# Nanobody mutations against a DUF4325 domain-containing protein

This site asks a binder to satisfy an exposed strand edge, cover nonpolar patches and accommodate the lysines of a nearby helix, all at once. The target was a DUF4325 domain-containing protein from unclassified Elusimicrobiota. All structures and binding effects here are computed estimates, untested by experiment.

Target sequence: MTSSDGIKTQLKIKDLCGRSTVTRQDGKKVYRVIIKHWDKVDRIEVDFGNLTIASVSFLDEAVGQLALRYTRNEFASKIKLCRITHRDKRLLNDIITSRYRQRRKKNRI

Starting nanobody: QVQLQESGGGLVQAGGSLKLSCTASGLTFSNYAMGWFRQIARKKREFVASITAGSFLTNYLDSVKGRFIISRDDAKNTLYLQMNSLKPEDTAVYYCAAGTNPDDGVSLSTVAYWGQGTQVTVSS

In silico complex, binder last:
Amino acid sequence: MTSSDGIKTQLKIKDLCGRSTVTRQDGKKVYRVIIKHWDKVDRIEVDFGNLTIASVSFLDEAVGQLALRYTRNEFASKIKLCRITHRDKRLLNDIITSRYRQRRKKNRI
Amino acid sequence: QVQLQESGGGLVQAGGSLKLSCTASGLTFSNYAMGWFRQIARKKREFVASITAGSFLTNYLDSVKGRFIISRDDAKNTLYLQMNSLKPEDTAVYYCAAGTNPDDGVSLSTVAYWGQGTQVTVSS
């Protein structure tokens, strides 16, 4: 019960990926960093700044997949999205909703 | 031989600002995660902030988030800590640290090299 070490994290996607136009593989890289630090910090601010285009596959791999691993409450308490466009946020919200529906099917056992 | 040299400490009144610098030599600075720790007498060194190689991940102790800003200039082999809205409880010796994993935050267990420390004193 030490997940509240009082540490705040900012993850800058463009700096991690080294480019403005991001791919599915870049999304996997973002996801891995989030997962690696999930239990080490109180909150992760995921910064979408200076990205030219975020495709549906990038959004799903980077952030959407977290809904399959974490509950809605855990996600809301840990993840803050920064500098994301309205369009990309709507797309991501749709993806996250779909992933929570998928998760409920897995948890029926 | 690796050397980390801090500077910019001193005495400042509460509410004031200081900017710490840490100049590195004897290592490929751009390949290291870097961090700042602080120590009040007879206590363990406390994590303050860290920044990865490539600057893609920054971590802050909650009590300093929004007041302190970590940054790095790889061309100058220099790590910075801008400290704003200083409080008496920020009084400590501040240490620069280089971490063993470039892609992670720096913790006490992952520090490869330490600086000598610089005193920051915040008067009320």

Numbering is sequential along each chain, with no antibody scheme. The nanobody's CDR2 and adjoining framework paired with the target's strand around K8 to K12, while CDR3 met the target's helix at K36. Mutations were always in the binder, and each design was built on and compared with the template, the best design up to then.

## L to V at position 57

L57, in CDR2, rested against target T9, L11 and H37. The predicted interaction suffered badly with valine. V57 kept target L11 and H37 but lost T9, so the shorter side chain may have fitted less well in this version of the loop.

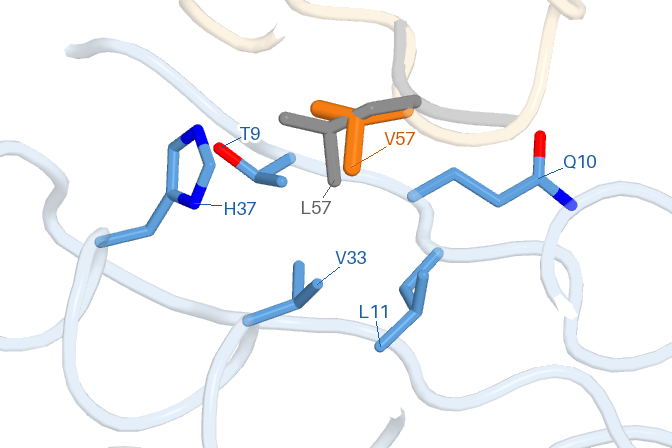
L to V at position 57 near target T9, L11 and H37, with the old side chain gray, the new one orange and target residues blue. Here and below, any dashes link polar atoms that lie close in one sampled model; some don't hold up in repeat predictions, and the text doesn't count them.

## G to P at position 54 and G to A at 105

G54 grazed target D15, and G105, in CDR3, grazed target H37. The modeled interface was plausibly far less stable, and the binder could not be placed reliably. Either mutation might have restricted a backbone shape that glycine allowed.

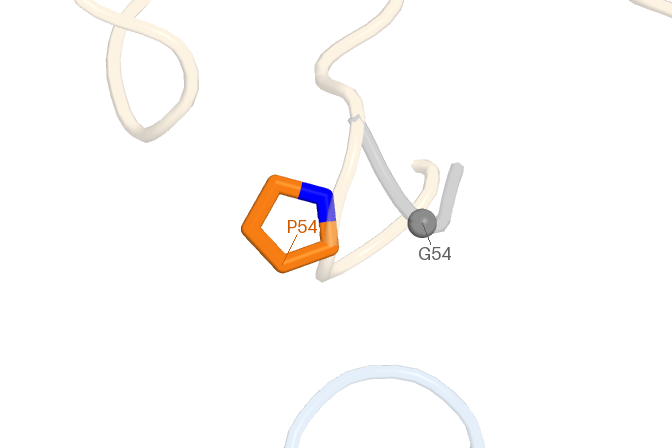
G to P at position 54, overlaid on the template's pose, with no target residue close enough to draw.

## F to L at position 56, L to H at 57, D to E at 104 and G to S at 105

F56 covered target D15 and L16 and shared a backbone hydrogen bond with K12. L57 met target T9, L11 and H37, D104 formed a salt bridge with target K36, and G105 brushed target H37. Predicted binding came out much weaker than for the template. With no dependable pose, the cause remained unresolved.

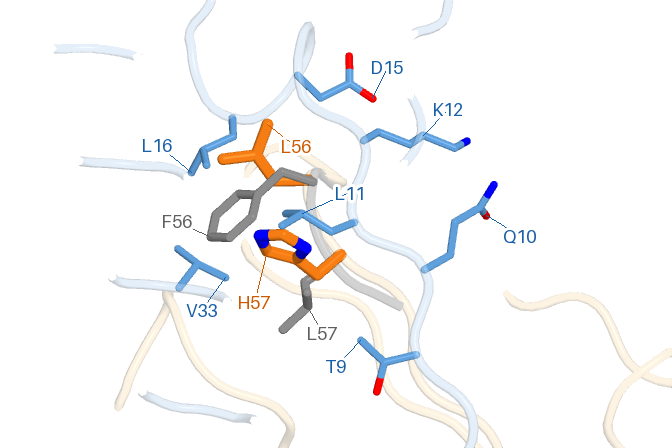
F to L at position 56 and L to H at 57, overlaid on the template's pose near target L11, D15 and L16.

## S to G at position 55 and L to Q at 57

S55 lightly touched target K12 and D15, while L57 lay against target T9, L11 and H37. Predicted affinity fell sharply, and the binding geometry was uncertain. Extra flexibility or lost nonpolar contact could have been responsible.

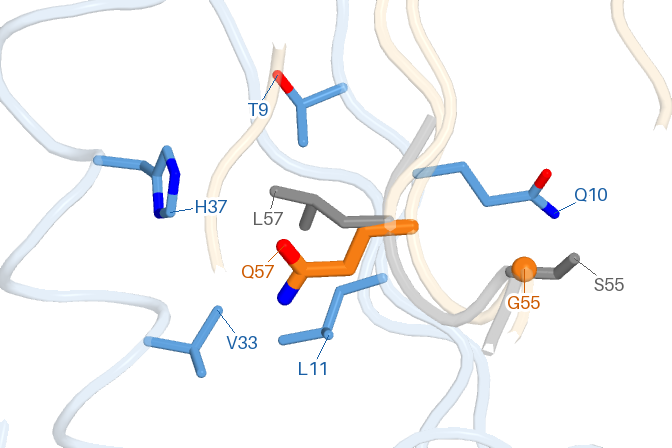
L to Q at position 57 and S to G at 55, overlaid on the template's pose near target T9, L11 and H37.

## L to Q at position 57

This design changed only the leucine touching target T9, L11 and H37. The mutation greatly weakened predicted binding, again leaving no trustworthy pose. Glutamine alone was therefore enough, probably because its polar amide was a poor partner for target L11.

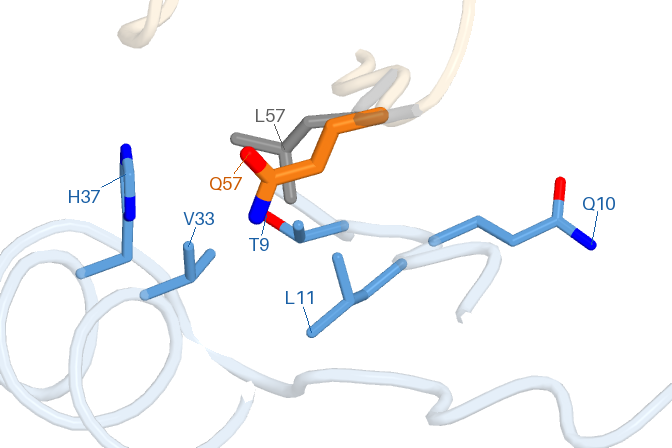
L to Q at position 57, overlaid on the template's pose near target T9, L11 and H37.

## T to S at position 52

T52, in CDR2, had no lasting contact with the target. Serine improved predicted binding, and this design became the template. S52 also stayed clear of the target, although binder D62 now leaned against target K8. Removing a methyl group may have let the loop settle differently, but the contacts offered no direct explanation.

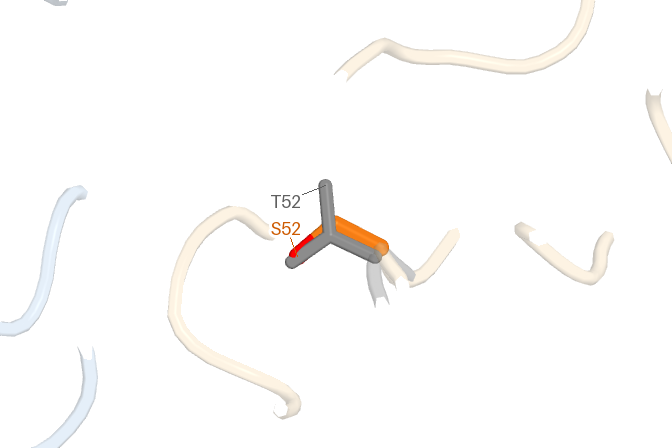
T to S at position 52, with no target residue close enough to draw.

## G to D at position 54, S to A at 55, F to Y at 56 and N to Q at 59

G54 and S55 skimmed target D15, with S55 also near K12. F56 engaged target K12, D15 and L16, while N59 touched target I7 and hydrogen-bonded to T9. The predicted interaction suffered. Yet those contacts persisted, Y56 added target L11, and binder D103 gained a salt bridge with target K36. The contacts did not explain the decline, though D54 may have been repelled by target D15.

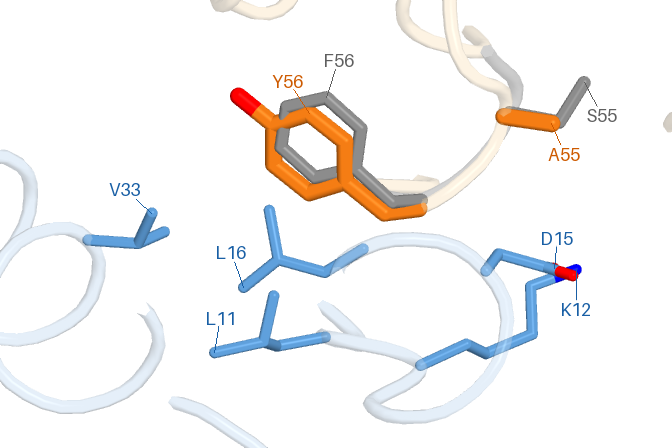
F to Y at position 56 and S to A at 55 near target L11, K12, D15 and L16.

## G to R at position 54 and L to V at 57

G54 made slight contact with target D15, and L57 spanned target T9, L11 and H37. The modeled interface was plausibly much less stable. R54 merely grazed target L16, V57 retained only target H37, and binder D104 lost a hydrogen bond to that histidine. Poorer packing was a likely contributor.

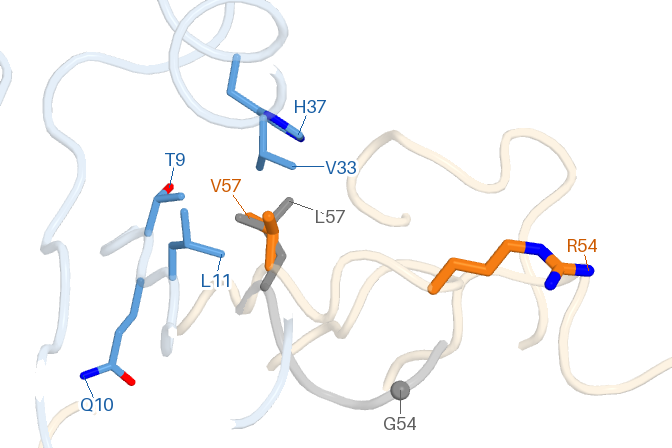
L to V at position 57 and G to R at 54, with target T9, L11 and H37.

## D to I at position 103 and T to D at 110

In CDR3, D103 brushed target H37 and T110 had no regular partner. Predicted binding came out far weaker than for the template. The contacts were essentially unchanged and gave no explanation, though removing an acid near the target's lysines may have mattered.

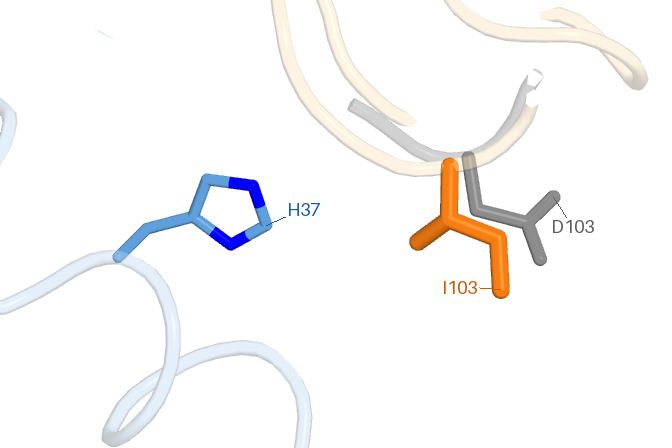
D to I at position 103 beside target H37.

## G to K at position 54, S to K at 55, D to T at 103 and D to L at 104

G54 and S55 skimmed target D15, and D103 skimmed target H37. In this template, D104 hydrogen-bonded to target H37 and formed a salt bridge with K40. Predicted affinity dropped steeply. The new lysines only grazed target D15, T103 grazed target K36 and H37, and L104 lay against both without the polar bonds. Nonpolar contact apparently could not replace charge pairing.

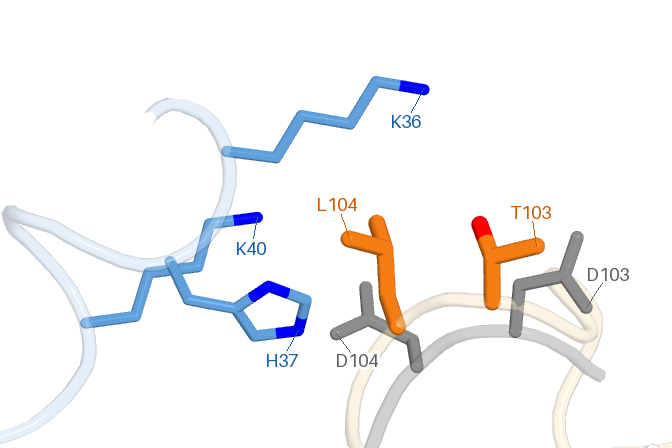
D to L at position 104 and D to T at 103 near target K36, H37 and K40.

## A to R at position 53, G to R at 54, N to R at 101 and G to L at 105

Of these residues, only G54 reached the target, lightly, at D15. The combination improved predicted binding and became the template. R54 hydrogen-bonded to the backbone of target D15, while the other new residues made no persistent contact. Binder S63 gained a backbone hydrogen bond to target D5, and binder N59 left target I7. Arginine's reach plausibly helped, but it had not rescued the earlier valine design and was not tested alone.

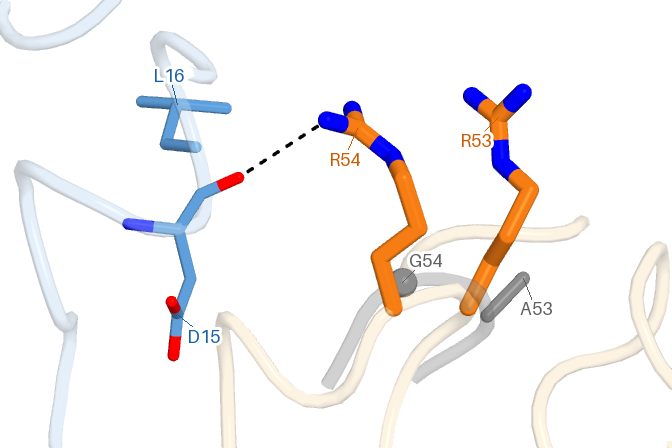
G to R at position 54 and A to R at 53, with target D15 and L16.

## F to Y at position 56 and L to V at 57

F56 covered target D15 and L16 and bonded through its backbone to K12, while L57 touched target T9, L11 and H37. Relative to the template, this pair improved predicted binding, and it was carried forward. Y56 kept the same partners, and V57 again gave up target T9. In CDR3, D104 gained contact with target K36, and V106 with target K40.

Both mutations had appeared in poorer designs, so losing target T9 could not alone explain valine's earlier results. Its fit probably depended on the surrounding residues.

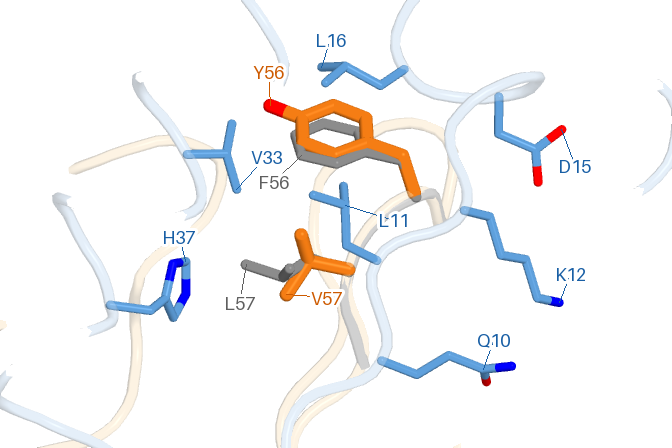
F to Y at position 56 and L to V at 57 near target L11, D15, L16 and H37.

## N to R at position 59 and D to R at 103

N59 hydrogen-bonded to target T9. D103 by now formed a salt bridge with target K36 and a backbone hydrogen bond with H37. The predicted interaction suffered severely, and no reliable pose emerged. R59 may have crowded the strand, or R103 repelled target K36.

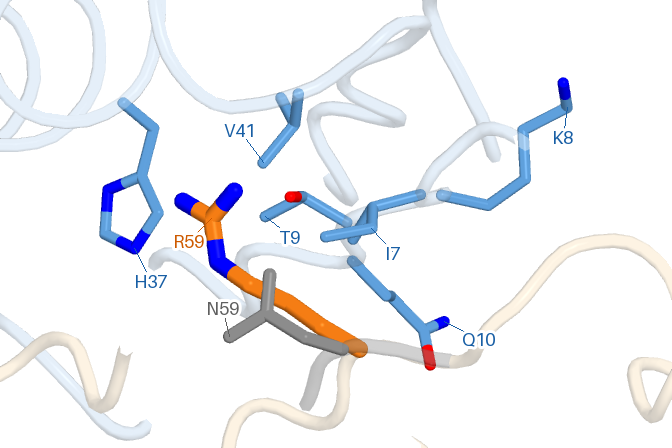
N to R at position 59, overlaid on the template's pose near target I7, T9 and H37.

## V to I at position 57 and D to Y at 103

V57 touched target L11 and H37, and D103 held target K36 and H37. The modeled interface was plausibly far less stable. I57 added target V33, but Y103 had no stable contact, and binder D104 and V106 lost their packing against the target's lysines. CDR3's loosened grip probably outweighed the added contact.

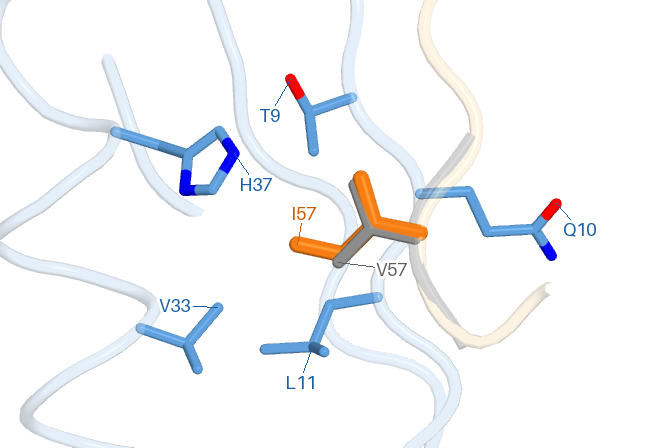
V to I at position 57 near target L11, V33 and H37.

## Y to V at position 56 and D to H at 103

Y56 engaged target K12, D15 and L16, and D103 engaged target K36 and H37. Predicted binding came out much weaker than for the template. V56 kept its partners, but H103 retained only the backbone bond to target H37. Binder R54 lost its bonds to target D15 and L16, and binder V57 left target H37. The missing ring and missing charge may both have contributed.

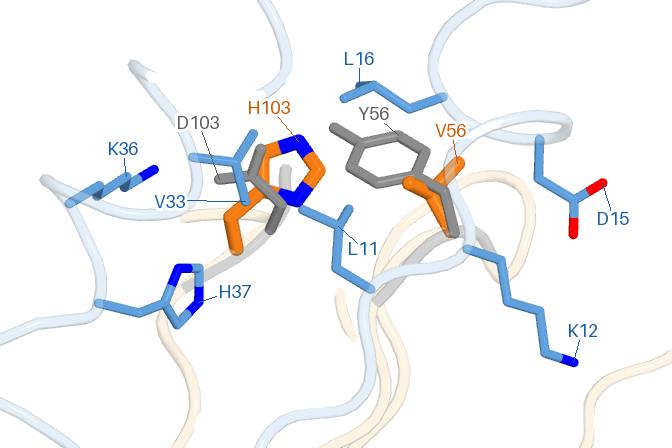
Y to V at position 56 and D to H at 103, with target D15, L16, K36 and H37.

## R to A at position 53, R to G at 54, Y to F at 56 and D to Y at 103

R53 had no consistent partner, while R54 bonded to the backbone of target D15 and L16. Y56 met target K12, D15 and L16, and D103 met target K36 and H37. Predicted affinity fell markedly. A53 and G54 stayed clear of the target, F56 kept its partners, and Y103 touched both helix residues without a salt bridge. Binder V106 gained target I7, but binder D62 lost a backbone bond to target D5 and binder D104 no longer lay against target K36. The lost polar bonds were the likeliest cause.

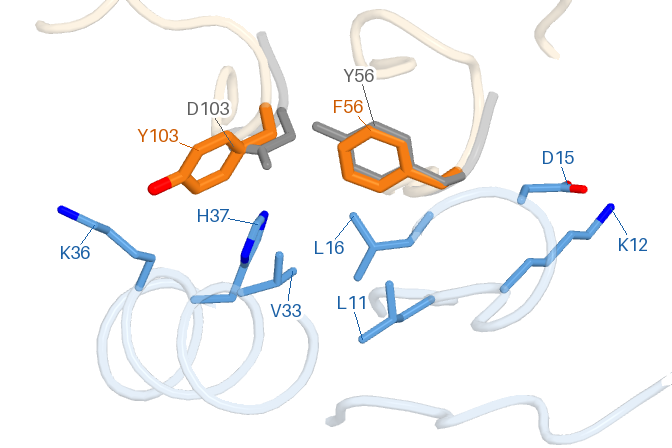
Y to F at position 56 and D to Y at 103, with target D15, L16, K36 and H37.

## What the predictions favor at this site

The best design carried S52, R53, R54, Y56, V57, R101 and L105. It was predicted to bind far better than the starting nanobody, with a confidently modeled interface.

Final nanobody: QVQLQESGGGLVQAGGSLKLSCTASGLTFSNYAMGWFRQIARKKREFVASISRRSYVTNYLDSVKGRFIISRDDAKNTLYLQMNSLKPEDTAVYYCAAGTRPDDLVSLSTVAYWGQGTQVTVSS

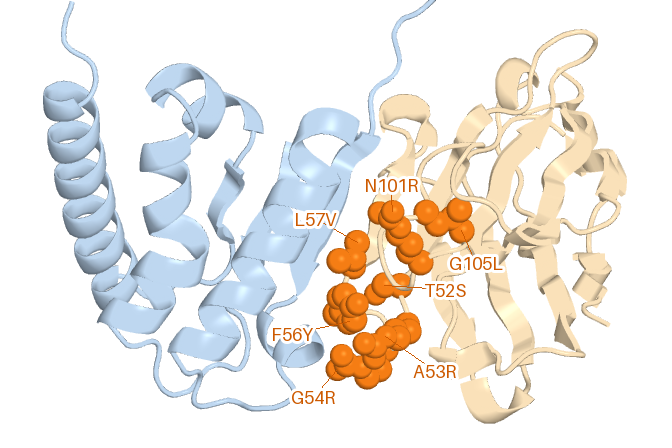
The final complex, with the target pale blue, the binder pale orange and side chains differing from the start as orange spheres.

The predictions favored preserving the backbone pairing of binder Y56, T58, Y60 and D62 with target K12, Q10, K8 and G6, respectively. Alongside it, binder F47 covered target I7, binder N59 bonded to target T9, and binder D62 and K65 formed salt bridges with target K8 and E45.

In CDR2, they favored a long hydrogen-bond donor at 54 for the backbone of target D15 and L16, an aromatic ring at 56 over those residues, and an aliphatic side chain at 57 against target L11. Valine there was favored only alongside Y56 and the earlier gains.

In CDR3, they favored aspartates at 103 and 104, facing target K36 and K40. Every design replacing either did much worse, although none changed them alone. The changes to avoid, on these predictions, were polar residues at 57 and the loss of those acids.